# A helical minibinder against a RelE/StbE family toxin

The site posed a problem of mixed chemistry: nonpolar side chains on helices and strands lay among acidic and amide groups. Covering such a surface means displacing water from the oily parts without leaving polar groups buried and unpaired. The target was a type II toxin-antitoxin mRNA interferase toxin of the RelE/StbE family from Hyphomicrobiales, possibly one domain of it, and the binder had 74 residues. All structures and effects on binding were a prediction model's presumably reasonable guesses, and none was measured.

Target sequence: MPTRTRTAVYPCATSGKSSALNISFTADALADLENIHGFISEHDRQSAQNTIARILQSIAMLEQFPLIGRPGRVRSTRELTIPGLPYFAVYRIASETEVDVIGVLHTRMIYPRQDH

Starting binder: QSFMSKEMRRMLKRNFRRNAKKLKKILSSSSSSSSSSSSSKEKRRIIRIFKFLFKLLGGDNDDEVEFFLKLLEQ

Folding the sequences together gives this model.
């Protein structure tokens, strides 16, 4: 079949107005958040909490707008830049109802990860 | 400015419950056959991450989540 822009599968919007997707985090994504919090907390615990909250606030938008990230460097992933912070979230649309956040990375980190 | 919106807290609470169920399932399987192994490192890591998320949620006192976290600390 011809050129498909369908590699980014859209959630089947709406069998009702409030059909937002569920956001899940892989163990790796949760570890990334813990590492970011820990790194910043060495200097300022309040700043660490604020940073994590801003990251999570941006990720929460994927519940309703899963396509706001750009196509990712890894096939079948998308990347959401976190405004005003040197981080981006890596995620995929896992199904019509699920978005999986698989990483949260500093923009200066090497990505894709070596562990394939 | 608020650190977390009501919508973010609801999303995180939902994810917290789902991850807690996965952990409980993993721990149930493990406790039936093994008490200390290499998979125990992964479970301790996951417990630490859940504690971090619970702290981040602040005023969410879901009894089920809190009970599960206490169980994982043992």

Each trial changed binder residues in the running best and was compared with that design.

## The first helix and the binder's N-terminus

Trial 1 made Q1M+M8V, in the N-terminal loop and first helix. The starting binder had no reliable placement on the target, so neither old residue had assignable contacts. The pair was predicted to be advantageous and became the running best. Binder V8 rested against target L56 and Q57, while M1 found no lasting partner. A compact nonpolar side chain plausibly suited that helical surface, although M8V was not tested alone.

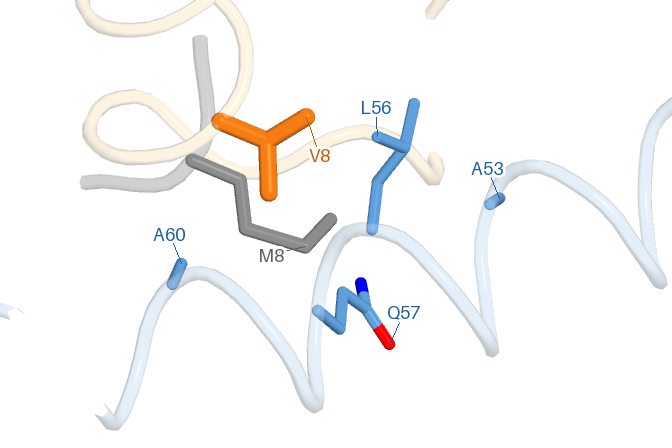
M8V beside target A53, L56, Q57 and A60, with the old side chain gray, the new one orange and target residues blue. Throughout, dashed lines are the polar contacts of just the one model drawn; the text goes by what most predictions agree on, which may be fewer bonds.

Trial 2 introduced V8I+M11K+L12F along the first helix. Binder V8 had touched target L56 and Q57, M11 had covered target I23, F25 and A60, and L12 had met target L56. The prediction was that these changes were damaging, and they were dropped. In a shifted pose, K11 formed a salt bridge with target E63, F12 spread over target F25, L56, I59 and A60, and I8 only grazed target Q57. The second helix lost contacts from R45 and R48. Gains elsewhere apparently did not repay these losses and the removal of methionine from a nonpolar patch.

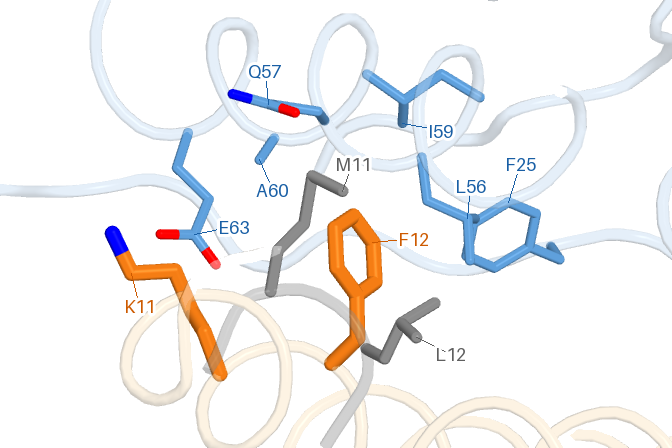
M11K+L12F with target F25, L56, Q57, I59, A60 and E63, the old binder overlaid on the new pose.

## The second helix and the connecting segment

Trial 3 combined N15D+R48Y+F52K. Binder N15 had lain against target F25. In the second helix, R48 had paired with target E34, and F52 had covered target L33, E34 and H37. This set was predicted to be damaging. The binder adopted a different pose, with Y48 and K52 on target L30, K52 bridging to target E34, and D15 disengaged. The replacement salt bridge probably could not make up for the lost aromatic packing.

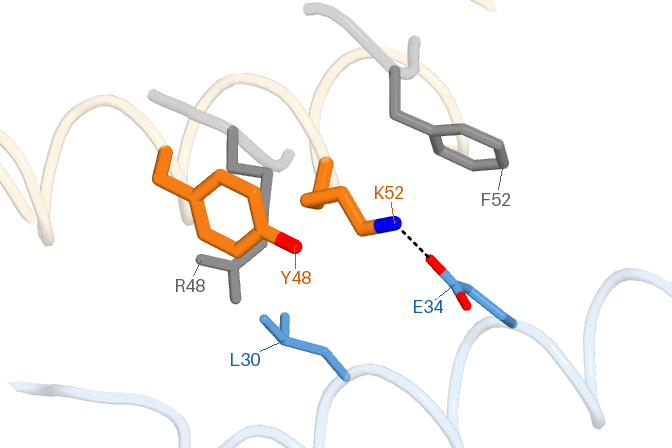
R48Y+F52K with target L30 and E34, the old binder overlaid on the new pose.

Trial 4 made S28A+S30A where the first helix ran into a serine-rich loop. Neither serine had held a target contact. The changes were predicted to be tolerated, with no clear gain, and were not kept. Binder N15 gained a hydrogen bond to the backbone of target I23, but the alanines stayed off the interface, which probably explained the small effect.

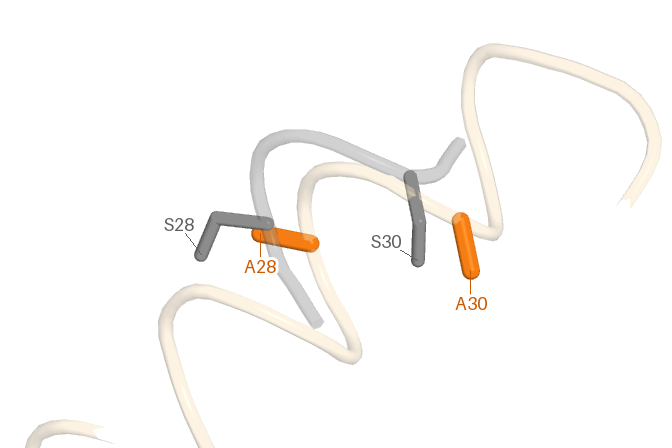
S28A+S30A, with no target residue near enough to draw.

## The nonpolar face and its margins

Trial 5 placed F3I+M4L in the N-terminal loop, where F3 had touched target Q49 and A53, and M4 had also met target A53. Both together were tolerated in the prediction, leaving the running best unchanged. Binder I3 lay against target N50 and A53, and L4 preserved the methionine's contact. This margin seemed to accept several nonpolar shapes.

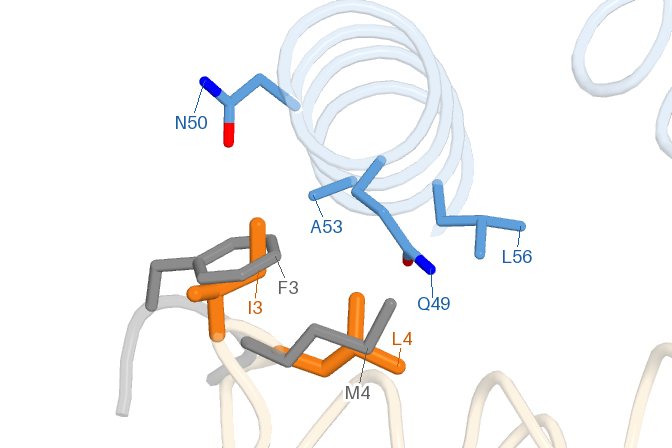
F3I+M4L near target Q49, N50, A53 and L56.

In trial 6, N19Q+L56R replaced an asparagine that had brushed target L30 and a second-helix leucine that had rested on target I52. The result was predicted to be damaging. No dependable pose remained from which to read contacts. Putting a charge against isoleucine was a plausible cause, though N19Q could have contributed.

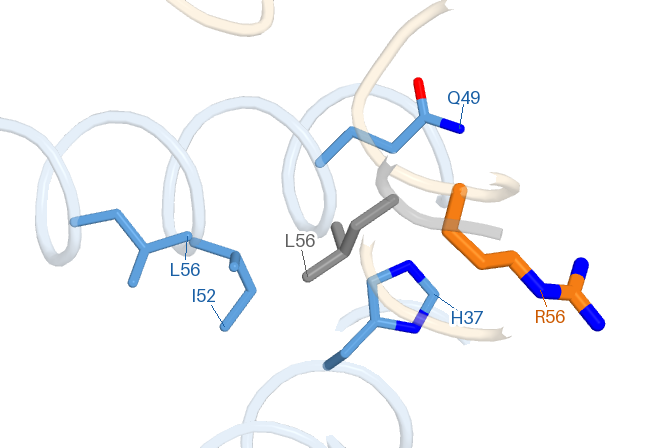
Binder L56R near target H37, Q49, I52 and L56.

Trial 7 shortened a side chain on each helix with M11V+F52L. Binder M11 had reached target I23, F25 and A60, and F52 had met target L33, E34 and H37. The pair was predicted to be severely damaging, and the binder could no longer be placed with confidence. Both replacements were nonpolar, suggesting that reach or shape also mattered at one or both positions.

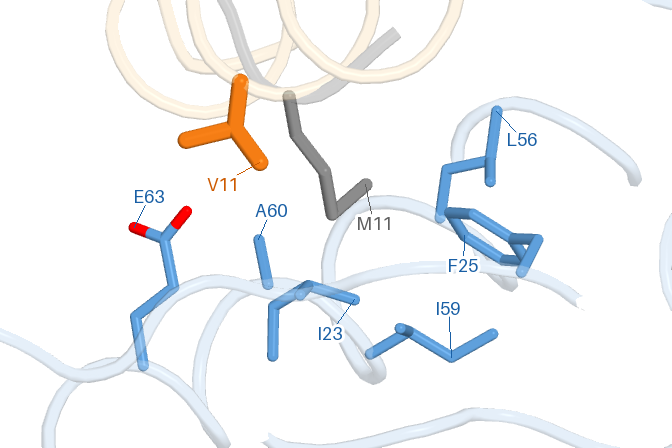
M11V overlaid on the earlier pose, with target I23, F25, L56, I59, A60 and E63.

Trial 8 tested F3M+E7L. Binder F3 had leaned on target Q49 and A53, whereas E7 had lacked a regular partner. The computed effect was damaging. Neither new residue engaged the target, and binder M4 moved from target A53 to Q57. Binder R14 gained a salt bridge to target E63, but R45 lost its bridge to target D28. A loosened hold around target A53 may have contributed.

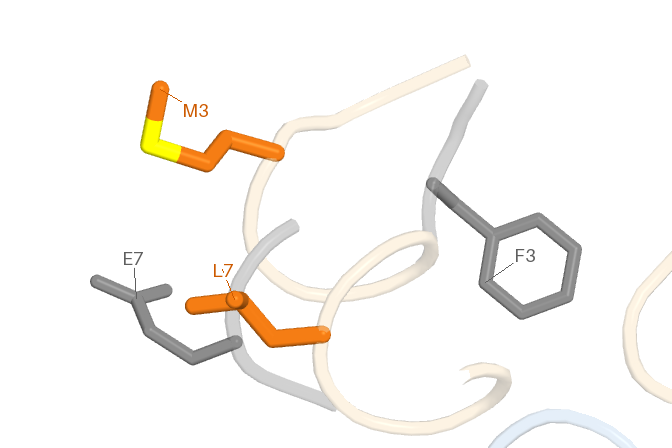
F3M+E7L, the old binder overlaid on the new pose, with no target residue near enough to draw.

Trial 9 made V8L+L12T. Both old residues had touched target L56, with V8 also reaching target Q57. A strongly damaging effect was predicted, and no trustworthy pose emerged. Leucine may have fitted poorly in valine's space, while the smaller, more polar threonine may have left the target leucine less well covered.

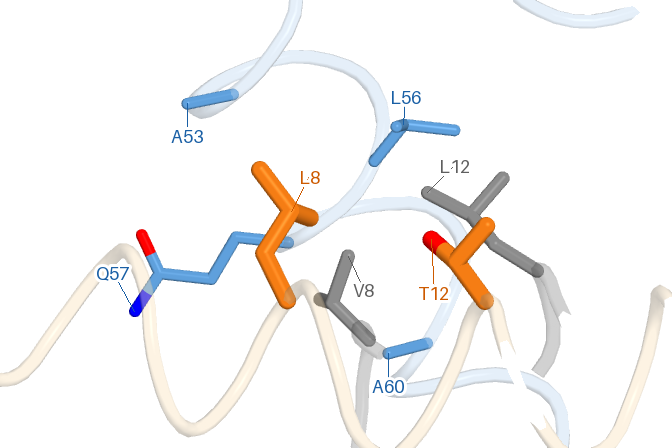
V8L+L12T near target A53, L56, Q57 and A60.

Trial 10 brought together R18K+R45N+F52W. Binder R18 and R45 had formed salt bridges with target E98 and D28, respectively, and F52 had sat on target L33, E34 and H37. The combination was predicted to be damaging, and its placement was uncertain. Asparagine removed a positive charge, and tryptophan may have been too bulky, but these effects could not be separated.

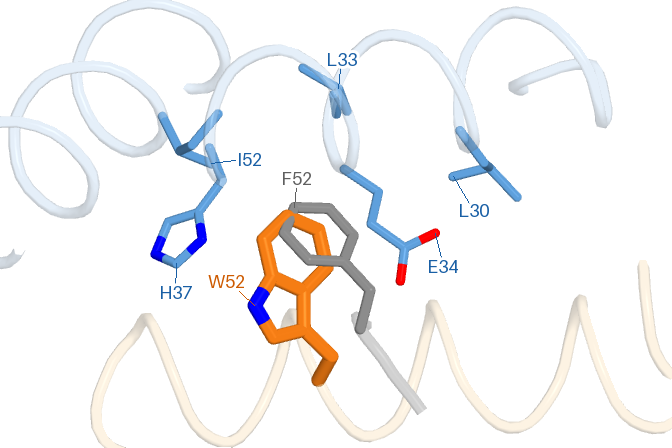
F52W near target L30, L33, E34, H37 and I52.

## The patch around target I23, F25 and A60

Trial 11 used M1N+M11F. Binder M1 had been free of steady contacts, while M11 had occupied the patch at target I23, F25 and A60. The changes were predicted to be tolerated, and were not adopted. Binder F11 retained those partners and added target E63. The pose shifted, exchanging contacts elsewhere: R14 bridged to target E63, for example, while R18 released target E98. The patch could apparently hold a ring in this setting.

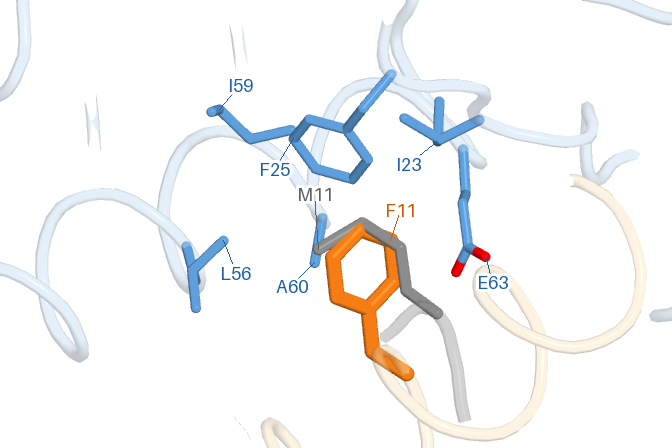
M11F with target I23, F25, L56, I59, A60 and E63.

Trial 12, M1S+F3H+M11L, changed the same methionines along with F3, which had touched target Q49 and A53. The set was predicted to be tolerated without benefit, so the running best stood. Binder H3 kept the contact with target Q49, and L11 covered target I23, F25 and A60. Leucine seemed a workable substitute for methionine, perhaps because it reached farther than valine.

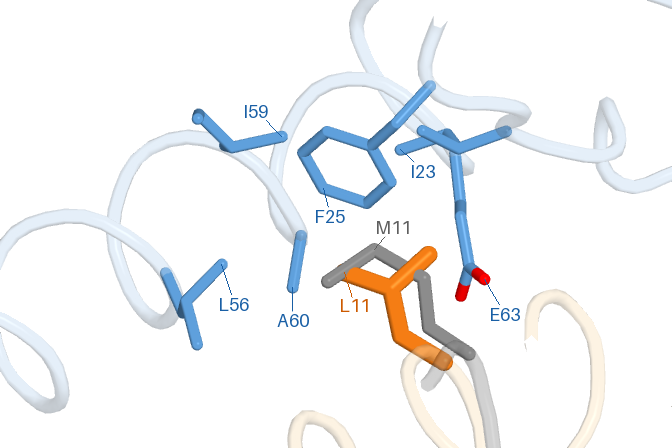
M11L with target I23, F25, L56, I59, A60 and E63.

## The polar rim and the target strand

Trial 13 made E7Q+R18L in the first helix. Binder E7 had made no persistent contact, and R18 had paired with target E98. These changes were predicted to be advantageous and were carried forward. Binder Q7 lay against target A60 and hydrogen-bonded to its backbone and to target E63. Although L18 only skimmed target S24, binder R14 took over the bridge to target E98 and hydrogen-bonded to target S24 and the I23 backbone. Glutamine probably helped by removing a negative charge near an acid and supplying a hydrogen-bond donor, which leucine at position 7 had lacked. Its contribution was not isolated from that of R18L.

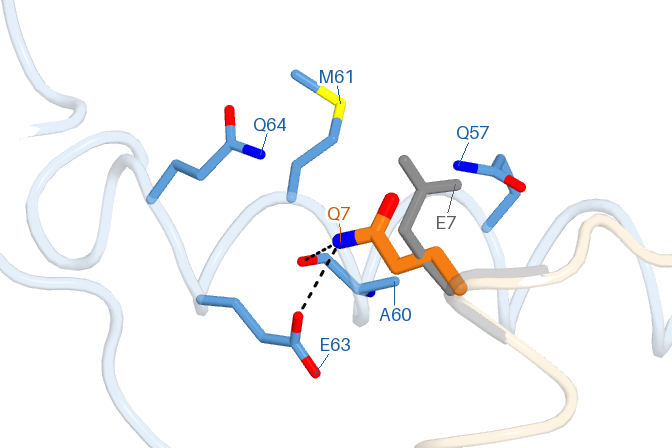
E7Q with target Q57, A60, M61, E63 and Q64.

Trial 14 combined F3I+R14F+F16A. By then, binder F3 only brushed target A53, and F16 had no steady partner. Binder R14 touched target N22 and held its polar links to target I23, S24 and E98. The predicted effect was advantageous, making this the running best. Binder F14 settled on target N22 and I23, I3 met target Q49, N50 and A53, and Q7 added a hydrogen bond to target Q57. The new packing may have outweighed arginine's polar links, which must compete with water. F3I had brought no gain alongside M4L, so the credit remained with the whole set.

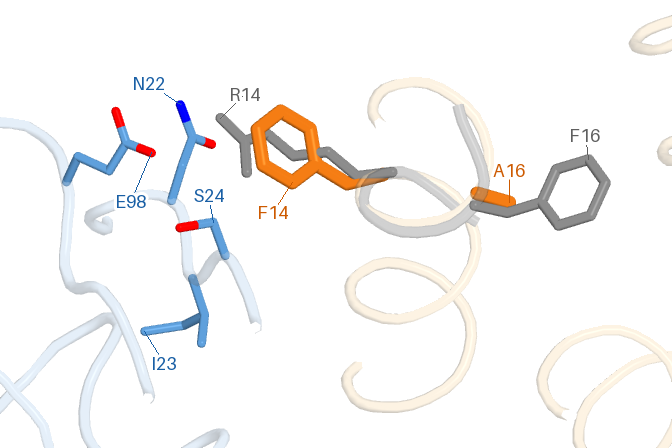
R14F+F16A with target N22, I23, S24 and E98.

## Contacts across both binder helices

Trial 15 introduced M11D+I49M. Binder M11 had been touching target I23, F25, L56 and A60, and I49 had rested on target A27 and L30. The pair was predicted to be severely damaging. No reliable arrangement of the complex was found. Burying a short, charged aspartate among nonpolar groups was the likeliest difficulty, with an unknown share from I49M.

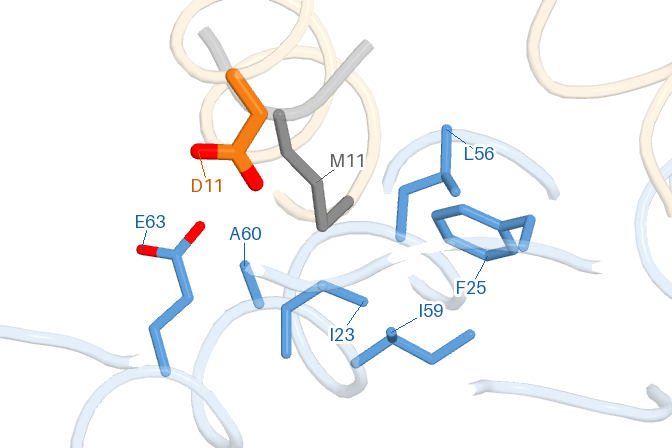
M11D overlaid on the earlier pose, with target I23, F25, L56, I59, A60 and E63.

Trial 16 tested N15L+L56F. Binder N15 had hydrogen-bonded to the backbone of target I23 and F25 while touching target S24 and F25, and binder L56 had met target I52. The model found the pair highly damaging and gave no dependable pose. Leucine's side chain could not replace the amide's bonds to the strand, and phenylalanine may have crowded the target helix.

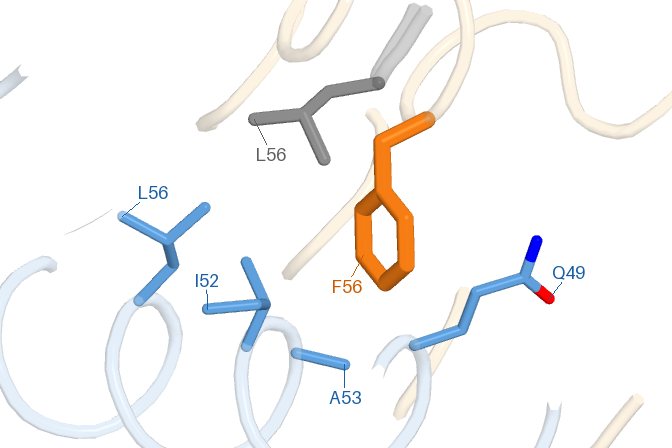
Binder L56F near target Q49, I52, A53 and L56.

Trial 17 made M4E+M11F+I49V. Binder M4 had covered target A53 and L56, M11 had filled the patch at target I23, F25, L56 and A60, and I49 had touched target A27 and L30. The combination was predicted to be strongly damaging, leaving the binder's position unresolved. Since M11F had been tolerated earlier, the new charge at position 4 or the shorter side chain at 49 seemed more suspect. The ring might also have fitted this later design less well.

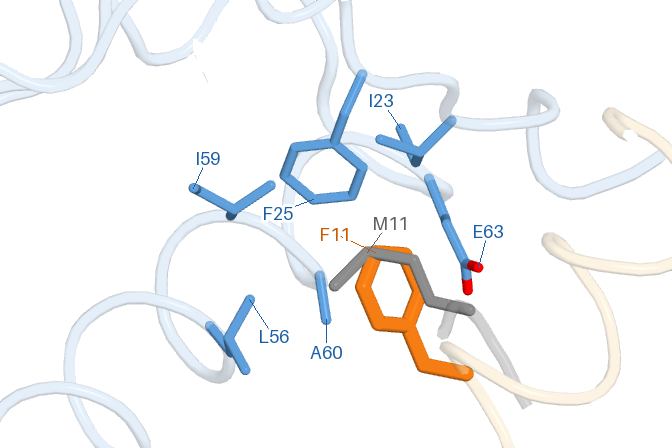
M11F near target I23, F25, L56, I59, A60 and E63.

## The whole interface

The best design overall came from trial 14 and carried Q1M+F3I+E7Q+M8V+R14F+F16A+R18L. Together these changes were predicted to be highly advantageous over the start, although confidence in the modelled interface was only moderate.

Final binder: MSIMSKQVRRMLKFNARLNAKKLKKILSSSSSSSSSSSSSKEKRRIIRIFKFLFKLLGGDNDDEVEFFLKLLEQ

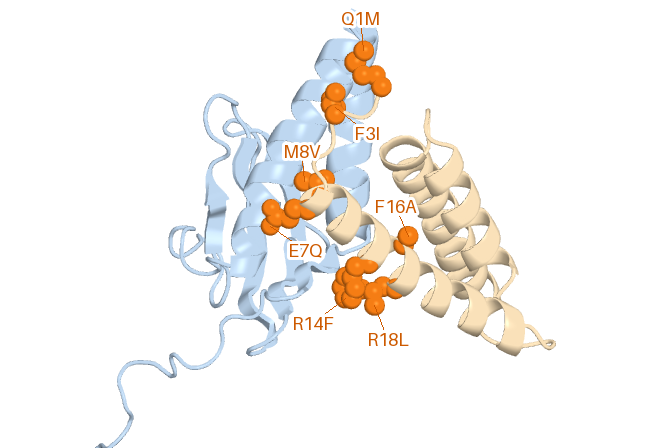
The final complex, with the target pale blue, the binder pale orange and side chains that differ from the start as orange spheres.

The predictions favored a nonpolar center built from binder V8, M11 and L12, over target I23, F25, L56 and A60. Position 8 did best with compact valine. Position 11 suited a longer hydrophobic side chain, with leucine and, in one setting, phenylalanine tolerated. Binder I3 and M4 extended the coverage around target A53, and F14 covered the strand. On the second helix, the favored residues were I49 against target A27 and L30, aromatic F52 against target L33, E34 and H37, and L56 against target I52.

Around that center, the predictions favored neutral amides at binder positions 7 and 15, able to hydrogen-bond to target backbone. Binder S5 bonded to target Q57, and R10, R45 and R48 paired with target E63, D28 and E34, respectively, though positions 5 and 10 were never varied. Because every trial combined changes, these preferences remained inferences. The predictions argued against charges at binder positions 4, 11, 52 and 56, against losing the amide at 15, and against altering side-chain size or shape at 8, 12, 49, 52 and 56.